Scientist: What is the target, and where does the binder sit?

Colleague: It is GldH, a gliding motility lipoprotein from Bacteroidota. The site spans strands and loops, mixing hydrophobic and charged side chains, and a minibinder lays its third helix across it. All structures and binding effects here are computed, with none tested by experiment.

Scientist: Here is the target: MKRVLPFFALLLLFSCNKNEIFRETLKDFPENRWKTADAQTITIIIEEDIASADINLQFSHVLDPQYTVVPLVVELTSPDGKKEMLYPYLYLKDAENKSLSDCAGDVCDLIIPIKEHVKLAKGNYKLVVKNKFEGPYLPNVLALSVSVAKSK

And the starting binder: MDFAAEEARLSRMYREIMALIDEPETPEERAEGLRRAKAGLAAFEALYEELLRRARGDYEARKRLLLRYGNMYHNAKHRIKELRERVEEDQ

Predicted complex (target, then binder):
Amino acid sequence: MKRVLPFFALLLLFSCNKNEIFRETLKDFPENRWKTADAQTITIIIEEDIASADINLQFSHVLDPQYTVVPLVVELTSPDGKKEMLYPYLYLKDAENKSLSDCAGDVCDLIIPIKEHVKLAKGNYKLVVKNKFEGPYLPNVLALSVSVAKSK
Amino acid sequence: MDFAAEEARLSRMYREIMALIDEPETPEERAEGLRRAKAGLAAFEALYEELLRRARGDYEARKRLLLRYGNMYHNAKHRIKELRERVEEDQ
């Protein structure tokens, strides 16, 4: 006897972007900690050439974290093996100390662009993300998601 | 508040800066690319800061500017630093 909640149906309930062609969420953060030594790796699967796409990173965290900015290092490897290094910042608060995340109760989401209006070839892209937080781990982490959508 | 034309300019300037960094193949081309990329980034920063001033009091506009173009700025600055180091190694 199998009780299977279709994981597919749940994913459809969370999709609000008609141009979204890929999404992957990493949730394995024991004790809500993302160790600075632990790289997060996502394989982005592109089923056909895309003339213009946007790659975004979504950082999910617990309300009121005790940090205002987190430097990231991102390595994007194309299907042909070419590598690009990106140095985005997770800006949690602005210069006036106002939160930049969208919160619902104790769960907050921050979305940052990684690449915009880029041509993507069919194939697999490897995205490797590390945090450069000062210390052995970044606290209050719930999830890290990558999305790819056709540009509007 | 909507800055569609100015944001399109920032995006074009960013792409031009990245091309100046990525397309050189010779030491001379890399040195010229470095000089032009630094000038381009200064112009990018000036426009970006102007938009932040014009968006004063508009939280959503300022959030969009910081998260999008602030990150473009930091990426370009890091890439220019890497190019500078490569130019130094060329000598």

How does a mutant with the binder swaps L66F, L67D and E82K fare?

Colleague: It gives a large predicted loss. In the starting third helix, Leu66 rests on target Tyr91, Leu67 on target Tyr91 and Leu110, and Glu82 hydrogen-bonds to target Tyr87. The mutant has no reliable placement, perhaps partly because aspartate brings charge into a hydrophobic contact.

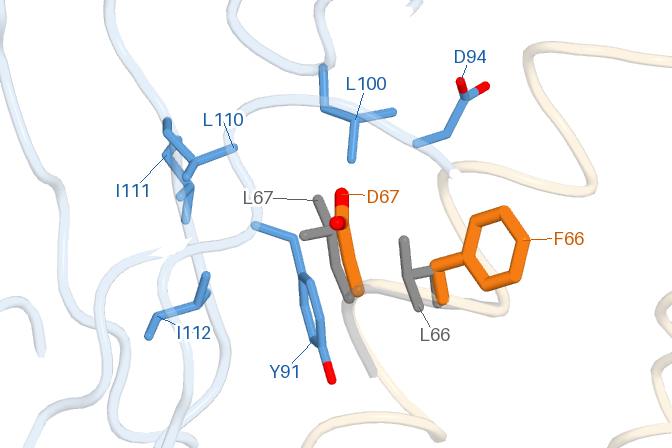
L67D and L66F overlaid on the earlier pose near target Tyr91 and Leu110, with old side chains gray, new ones orange and target residues blue. Dashes in these pictures mark polar contacts in a single prediction; some don't hold up in repeat predictions, and the text doesn't count them.

Scientist: What about G70R, R79L and E82L?

Colleague: They are computed to be strongly unfavorable, leaving the binding mode uncertain. Binder Gly70 grazes target Tyr91, so arginine may not fit there. Binder Arg79 only brushes target Glu84 and Met85, while leucine at 82 cannot keep the hydrogen bond to target Tyr87.

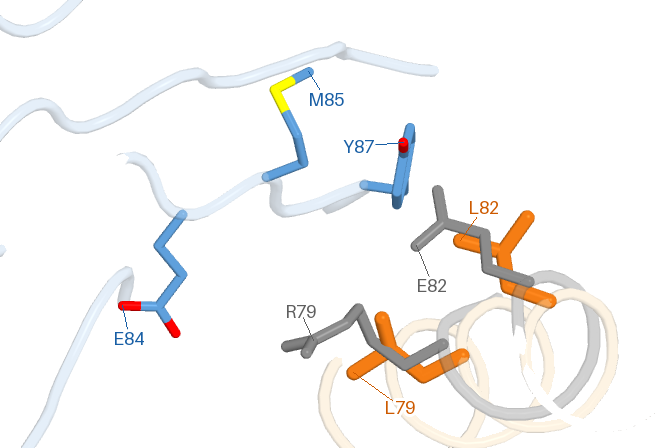
R79L and E82L beside target Glu84, Met85 and Tyr87.

Scientist: And Y59F, N75Y and R79Y?

Colleague: The predicted loss is large, with no dependable complex. Binder Tyr59 and Asn75 hydrogen-bond to the target backbone at Ser99 and Tyr87, respectively. Phenylalanine lacks the hydroxyl, and the new tyrosines may crowd the target near Met85 and Leu86.

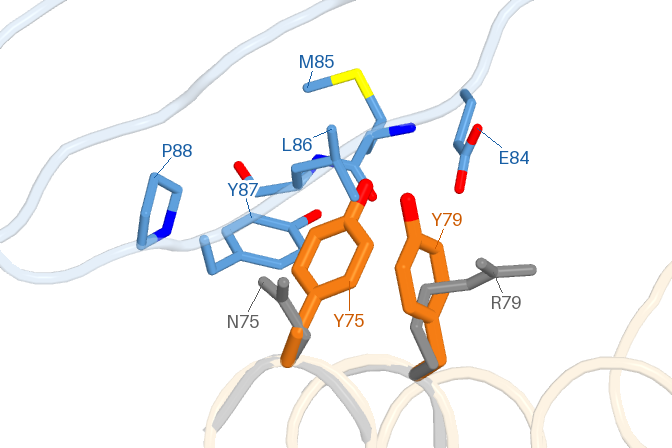
N75Y and R79Y overlaid on the earlier pose near target Met85, Leu86 and Tyr87.

Scientist: What do L67Q, R68E and H78P do?

Colleague: They bring a heavy predicted loss and no settled pose. Binder Arg68 forms a salt bridge with target Glu116, which glutamate would probably repel. Glutamine makes binder position 67 polar, and proline removes the histidine lying against target Tyr87 and may bend the helix.

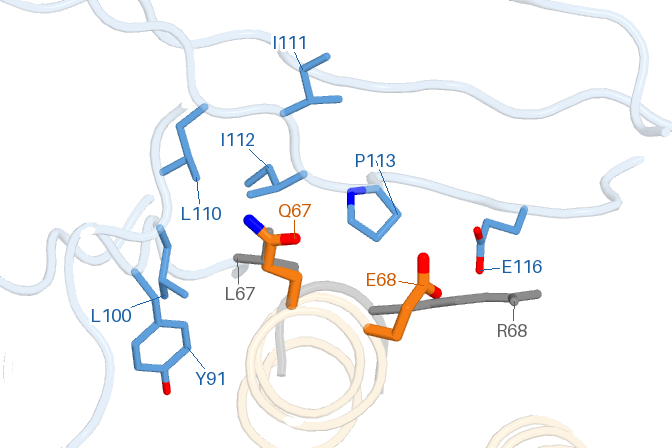
L67Q and R68E near target Leu110, Ile112 and Glu116.

Scientist: How about L67K, R68K and E82P?

Colleague: This mutant is computed to be highly unfavorable and cannot be placed reliably. Binder position 68 keeps its positive charge, so likelier causes are lysine facing target Leu110, or proline disturbing the helix beside target Tyr87.

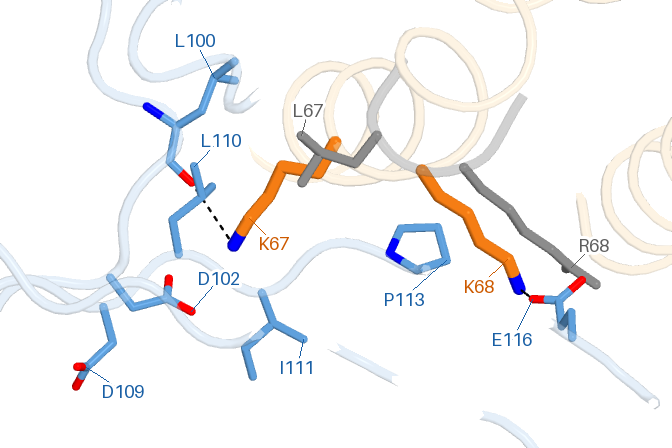
L67K and R68K near target Leu110 and Glu116.

Scientist: Suppose we take K63R, H74E, N75R and H78R?

Colleague: A large loss is predicted, with no clear placement. Binder Lys63 bonds to target Asp102 and the Leu100 backbone, while binder His74, Asn75 and His78 line the target from Leu86 to Tyr91. The charged replacements may fit these close contacts poorly.

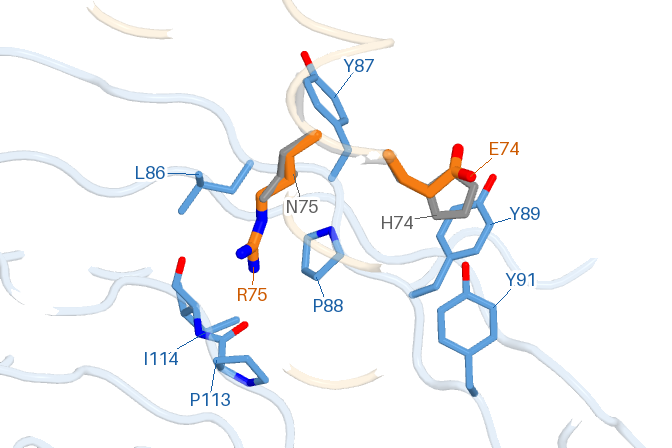
H74E and N75R overlaid on the earlier pose near target Leu86, Tyr89 and Tyr91.

Scientist: What happens with K63M, R68K and H74L?

Colleague: They are computed to be very unfavorable, and the pose is unresolved. Methionine cannot form the salt bridge to target Asp102. Binder His74 nestles against target Tyr89 and Tyr91, hydrogen-bonding to the latter, a role leucine presumably cannot fill.

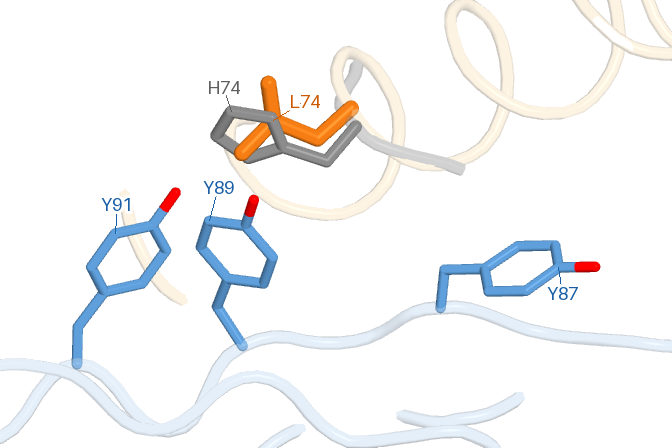
H74L overlaid on the earlier pose near target Tyr87, Tyr89 and Tyr91.

Scientist: And R68M, N71D and N75D?

Colleague: That is a large predicted loss, without a trustworthy pose. Methionine gives up the charge pairing with target Glu116. Binder Asn71 and Asn75 bond to the target backbone at Tyr89 and Tyr87, and charged aspartates may be costly to bury there.

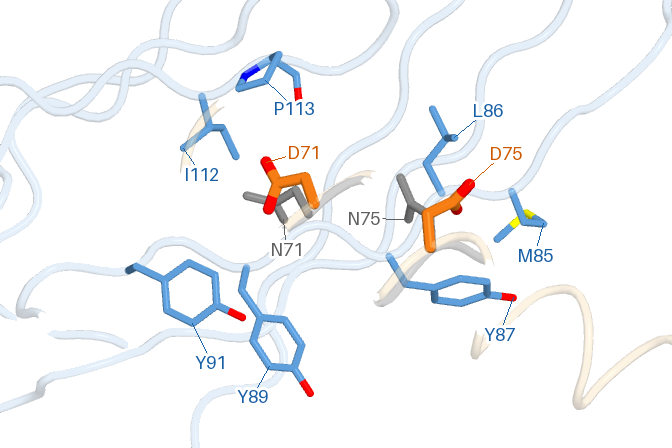
N71D and N75D overlaid on the earlier pose near target Tyr87 and Tyr89.

Scientist: How do Y59H, L66M and M72K compare?

Colleague: They are computed to be about neutral, so the start remains the running best. Binder His59 keeps target Lys98 and the Ser99 backbone bond but loses Leu100. Binder Met66 adds target Asp94 and Leu100 to its Tyr91 contact, and binder Lys72 forms a salt bridge with target Glu116, which methionine hardly reaches. These changes may offset one another.

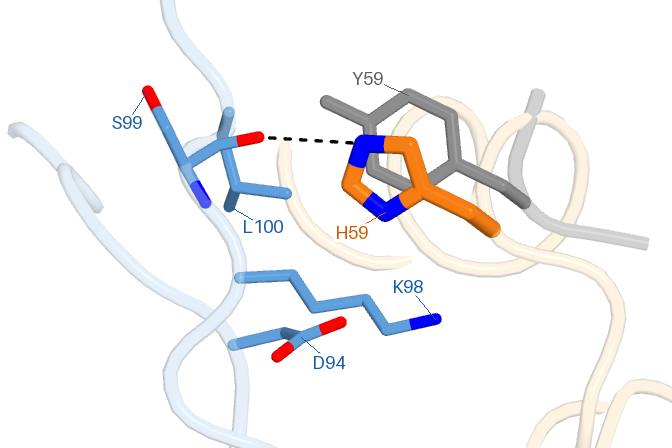
Y59H near target Lys98, Ser99 and Leu100.

Scientist: What comes of L66D, R79V and E82H?

Colleague: A steep predicted loss, with the binder's placement in doubt. Aspartate puts a charge where binder Leu66 leans on target Tyr91, which may be the problem. Valine also suits a helix poorly, and histidine may not reproduce binder Glu82's bond to target Tyr87.

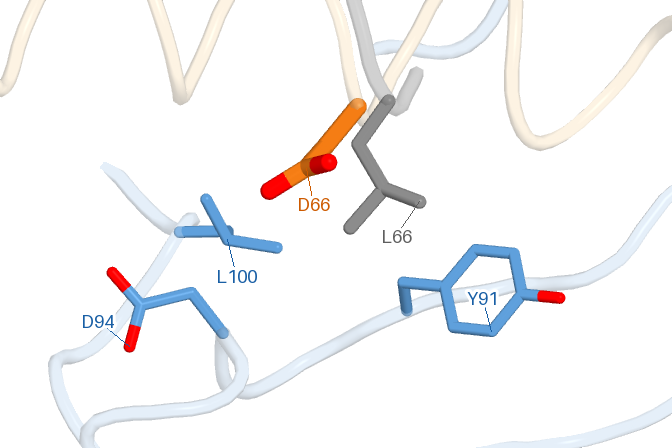
L66D near target Tyr91, Asp94 and Leu100.

Scientist: What about K38E, N71F and K81A?

Colleague: They give a large predicted gain, and this mutant becomes the running best. Binder Asn71 touches target Pro88 and bonds to the Tyr89 backbone. Phenylalanine gives up that bond and lies against target Tyr87, Pro88 and Ile114, plausibly covering hydrophobic surface better. Binder positions 38, in helix two, and 81, in helix three, make no lasting target contact, though no swap is tested alone.

Elsewhere, binder Leu67 now reaches target Ile112, binder His78 hydrogen-bonds to target Tyr89, and the binder's Gly57 backbone bonds to target Glu96.

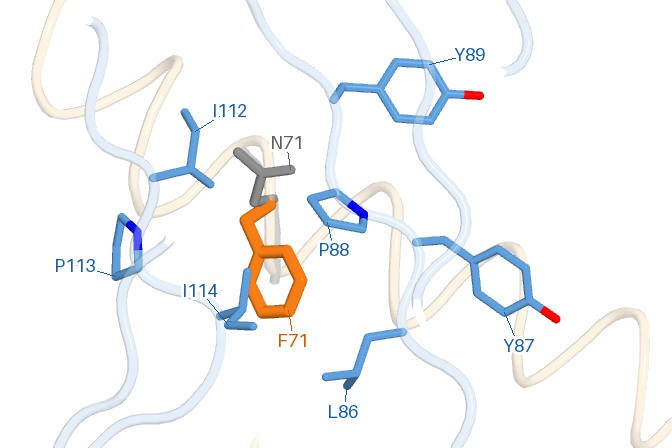
N71F near target Tyr87, Pro88 and Ile114.

Scientist: On that background, what do Y59H, L67E and M72L do?

Colleague: They are computed to be strongly unfavorable, with no well-defined complex. Y59H also appears in the neutral mutant, and binder Met72 only skims target Glu116. Suspicion therefore falls on glutamate replacing binder Leu67 against target Leu110 and Ile112.

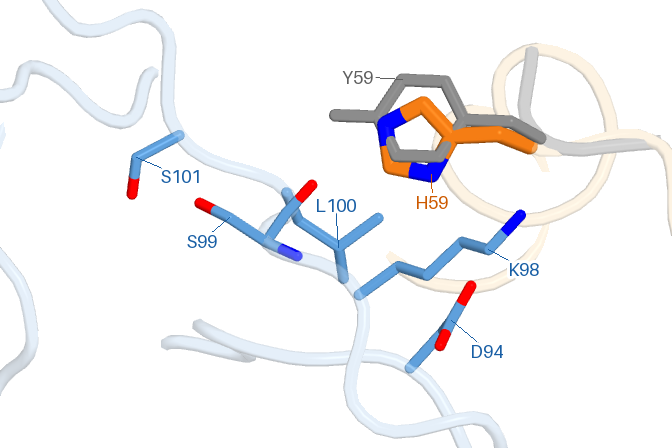
Y59H near target Lys98, Ser99 and Leu100.

Scientist: And L67M, F71P and N75R?

Colleague: The result is a large predicted loss and an uncertain pose. Methionine keeps binder position 67 hydrophobic, but proline removes the ring covering target Pro88 and Ile114 and may kink the helix. Arginine may be too long for binder Asn75's place beside target Leu86.

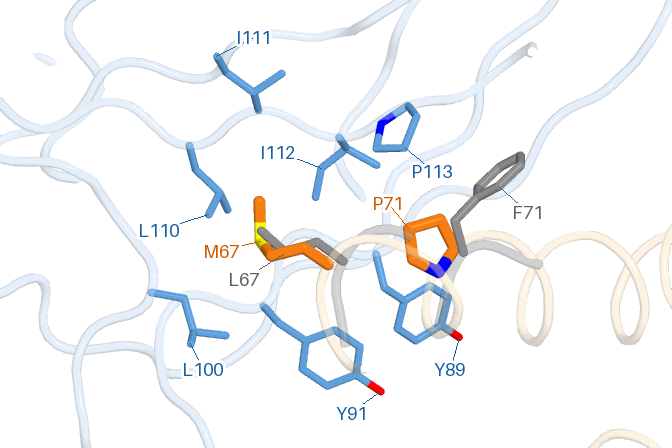
L67M and F71P overlaid on the earlier pose near target Tyr89, Leu110 and Ile112.

Scientist: How do R62I, L67D and H74I fare?

Colleague: They are computed to be highly unfavorable, and no convincing pose emerges. The isoleucines cannot keep binder Arg62's salt bridge to target Asp94 or binder His74's hydrogen bond to target Tyr91. Aspartate probably also sits badly against target Leu110 and Ile112.

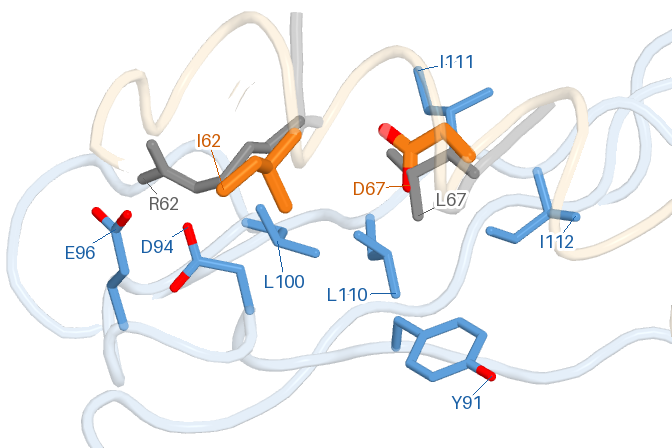
L67D and R62I overlaid on the earlier pose near target Asp94, Leu110 and Ile112.

Scientist: What of K63L, R68H and E82M?

Colleague: A heavy loss is predicted, with no reliable arrangement. The old binder residues form salt bridges to target Asp102 and Glu116 and a hydrogen bond to target Tyr87. Their largely uncharged replacements probably weaken these anchors together.

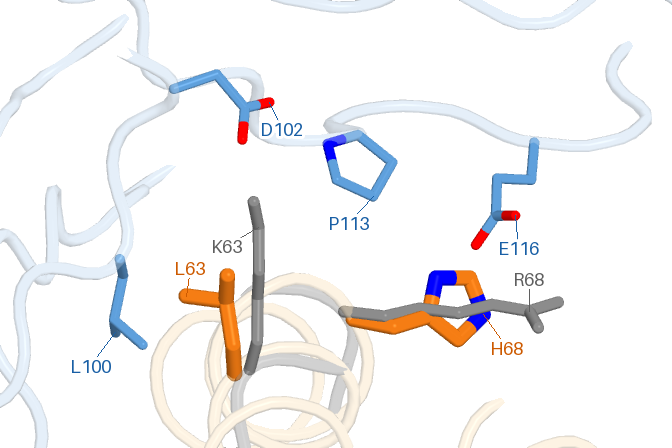
K63L and R68H overlaid on the earlier pose near target Asp102 and Glu116.

Scientist: And F3L, M18L and E82D?

Colleague: This mutant is computed to be favorable and becomes the running best. Binder Asp82 keeps the hydrogen bond to target Tyr87 but no longer rests against it. Binder positions 3, in a loop, and 18, in helix one, have no persistent target contact, so the contacts do not explain the gain.

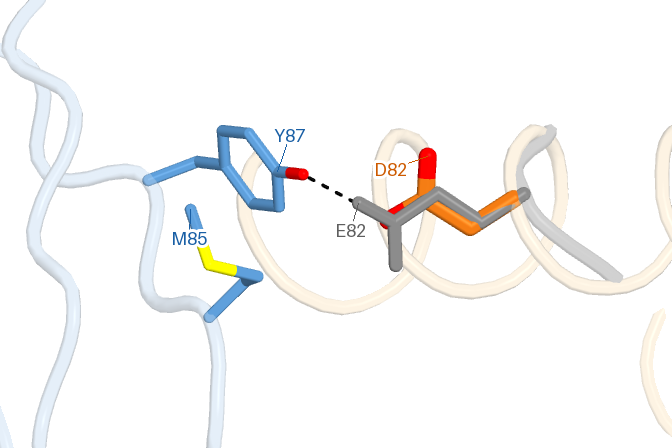
E82D near target Met85 and Tyr87.

Scientist: What happens with A4S, D22N, L41F and D90E?

Colleague: They yield a predicted gain and join the running best. Binder positions 4 and 22 lie in helix one, 41 in helix two and 90 in helix three, and none consistently touches the target. Elsewhere, binder Leu66, Arg79 and Asp82 settle against target Tyr91, Met85 and Tyr87, respectively. That suggests an indirect adjustment, which cannot be assigned to one swap.

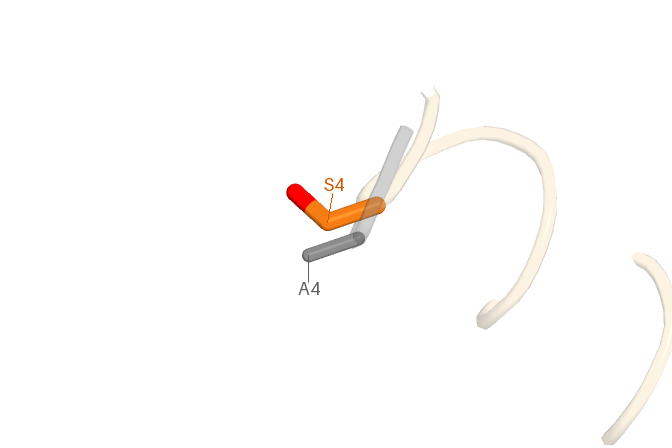
A4S, with no target residue close enough to be drawn.

Scientist: How about M72L, H74W, N75W and R79K?

Colleague: They produce a large predicted loss, and the pose is unclear. The tryptophans may be too bulky where binder His74 and Asn75 hydrogen-bond to target Tyr91 and the Tyr87 backbone. Lysine keeps the charge that pairs binder Arg79 with target Glu84, but may fit differently against target Met85 and Tyr87.

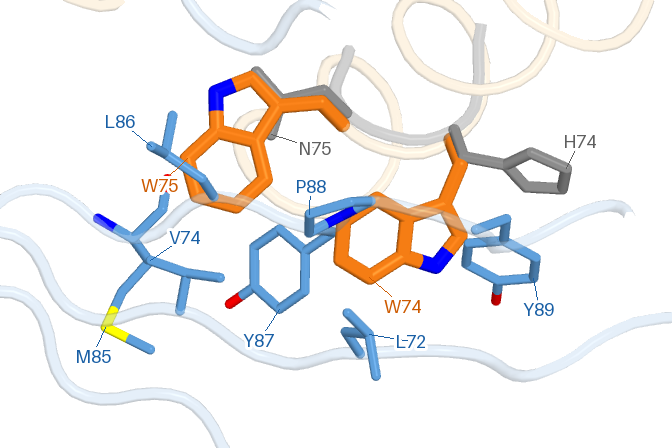
H74W and N75W overlaid on the earlier pose near target Leu86, Tyr87 and Tyr89.

Scientist: Which design is best overall?

Colleague: The one carrying K38E, N71F and K81A, then F3L, M18L and E82D, then A4S, D22N, L41F and D90E. It shows a large predicted gain over the start and a confidently modelled interface.

Its sequence is: MDLSAEEARLSRMYREILALINEPETPEERAEGLRRAEAGFAAFEALYEELLRRARGDYEARKRLLLRYGFMYHNAKHRIADLRERVEEEQ

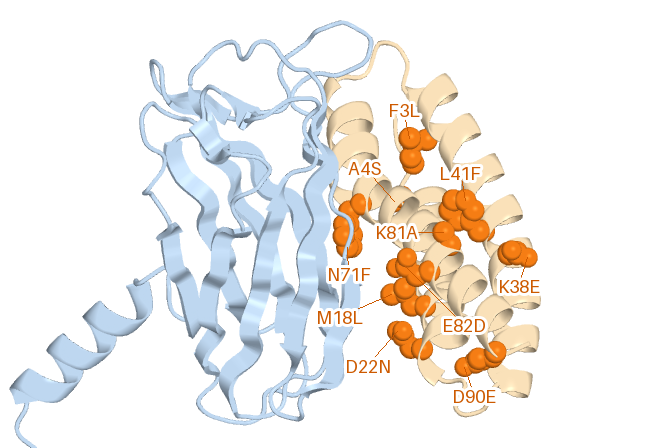
The final complex, with the target pale blue, the binder pale orange and side chains that differ from the start as orange spheres.

Scientist: So what does this target want from a binder?

Colleague: The predictions favor a helix face with a hydrophobic center: binder Leu66 on target Tyr91 and Leu100, binder Leu67 on target Leu110 and Ile112, and an aromatic ring at binder position 71 over target Tyr87, Pro88, Ile112 and Ile114. Alongside, they favor modestly sized hydrogen-bonding side chains, with binder His74, Asn75, His78 and Asp82 following target Tyr87, Tyr89 and Tyr91. Binder Tyr59 bonds to the target Ser99 backbone, where histidine may also serve.

Around these, positive binder residues meet target acids: Arg62 with Asp94 and Glu96, Lys63 with Asp102, Arg68 with Glu116, and Arg79 with Glu84.

The predictions argue against charge at binder positions 66 and 67, bulk or charge at 74 and 75, proline within the helix, and removing the salt bridges. Because the swaps come in groups, each of these preferences is an inference.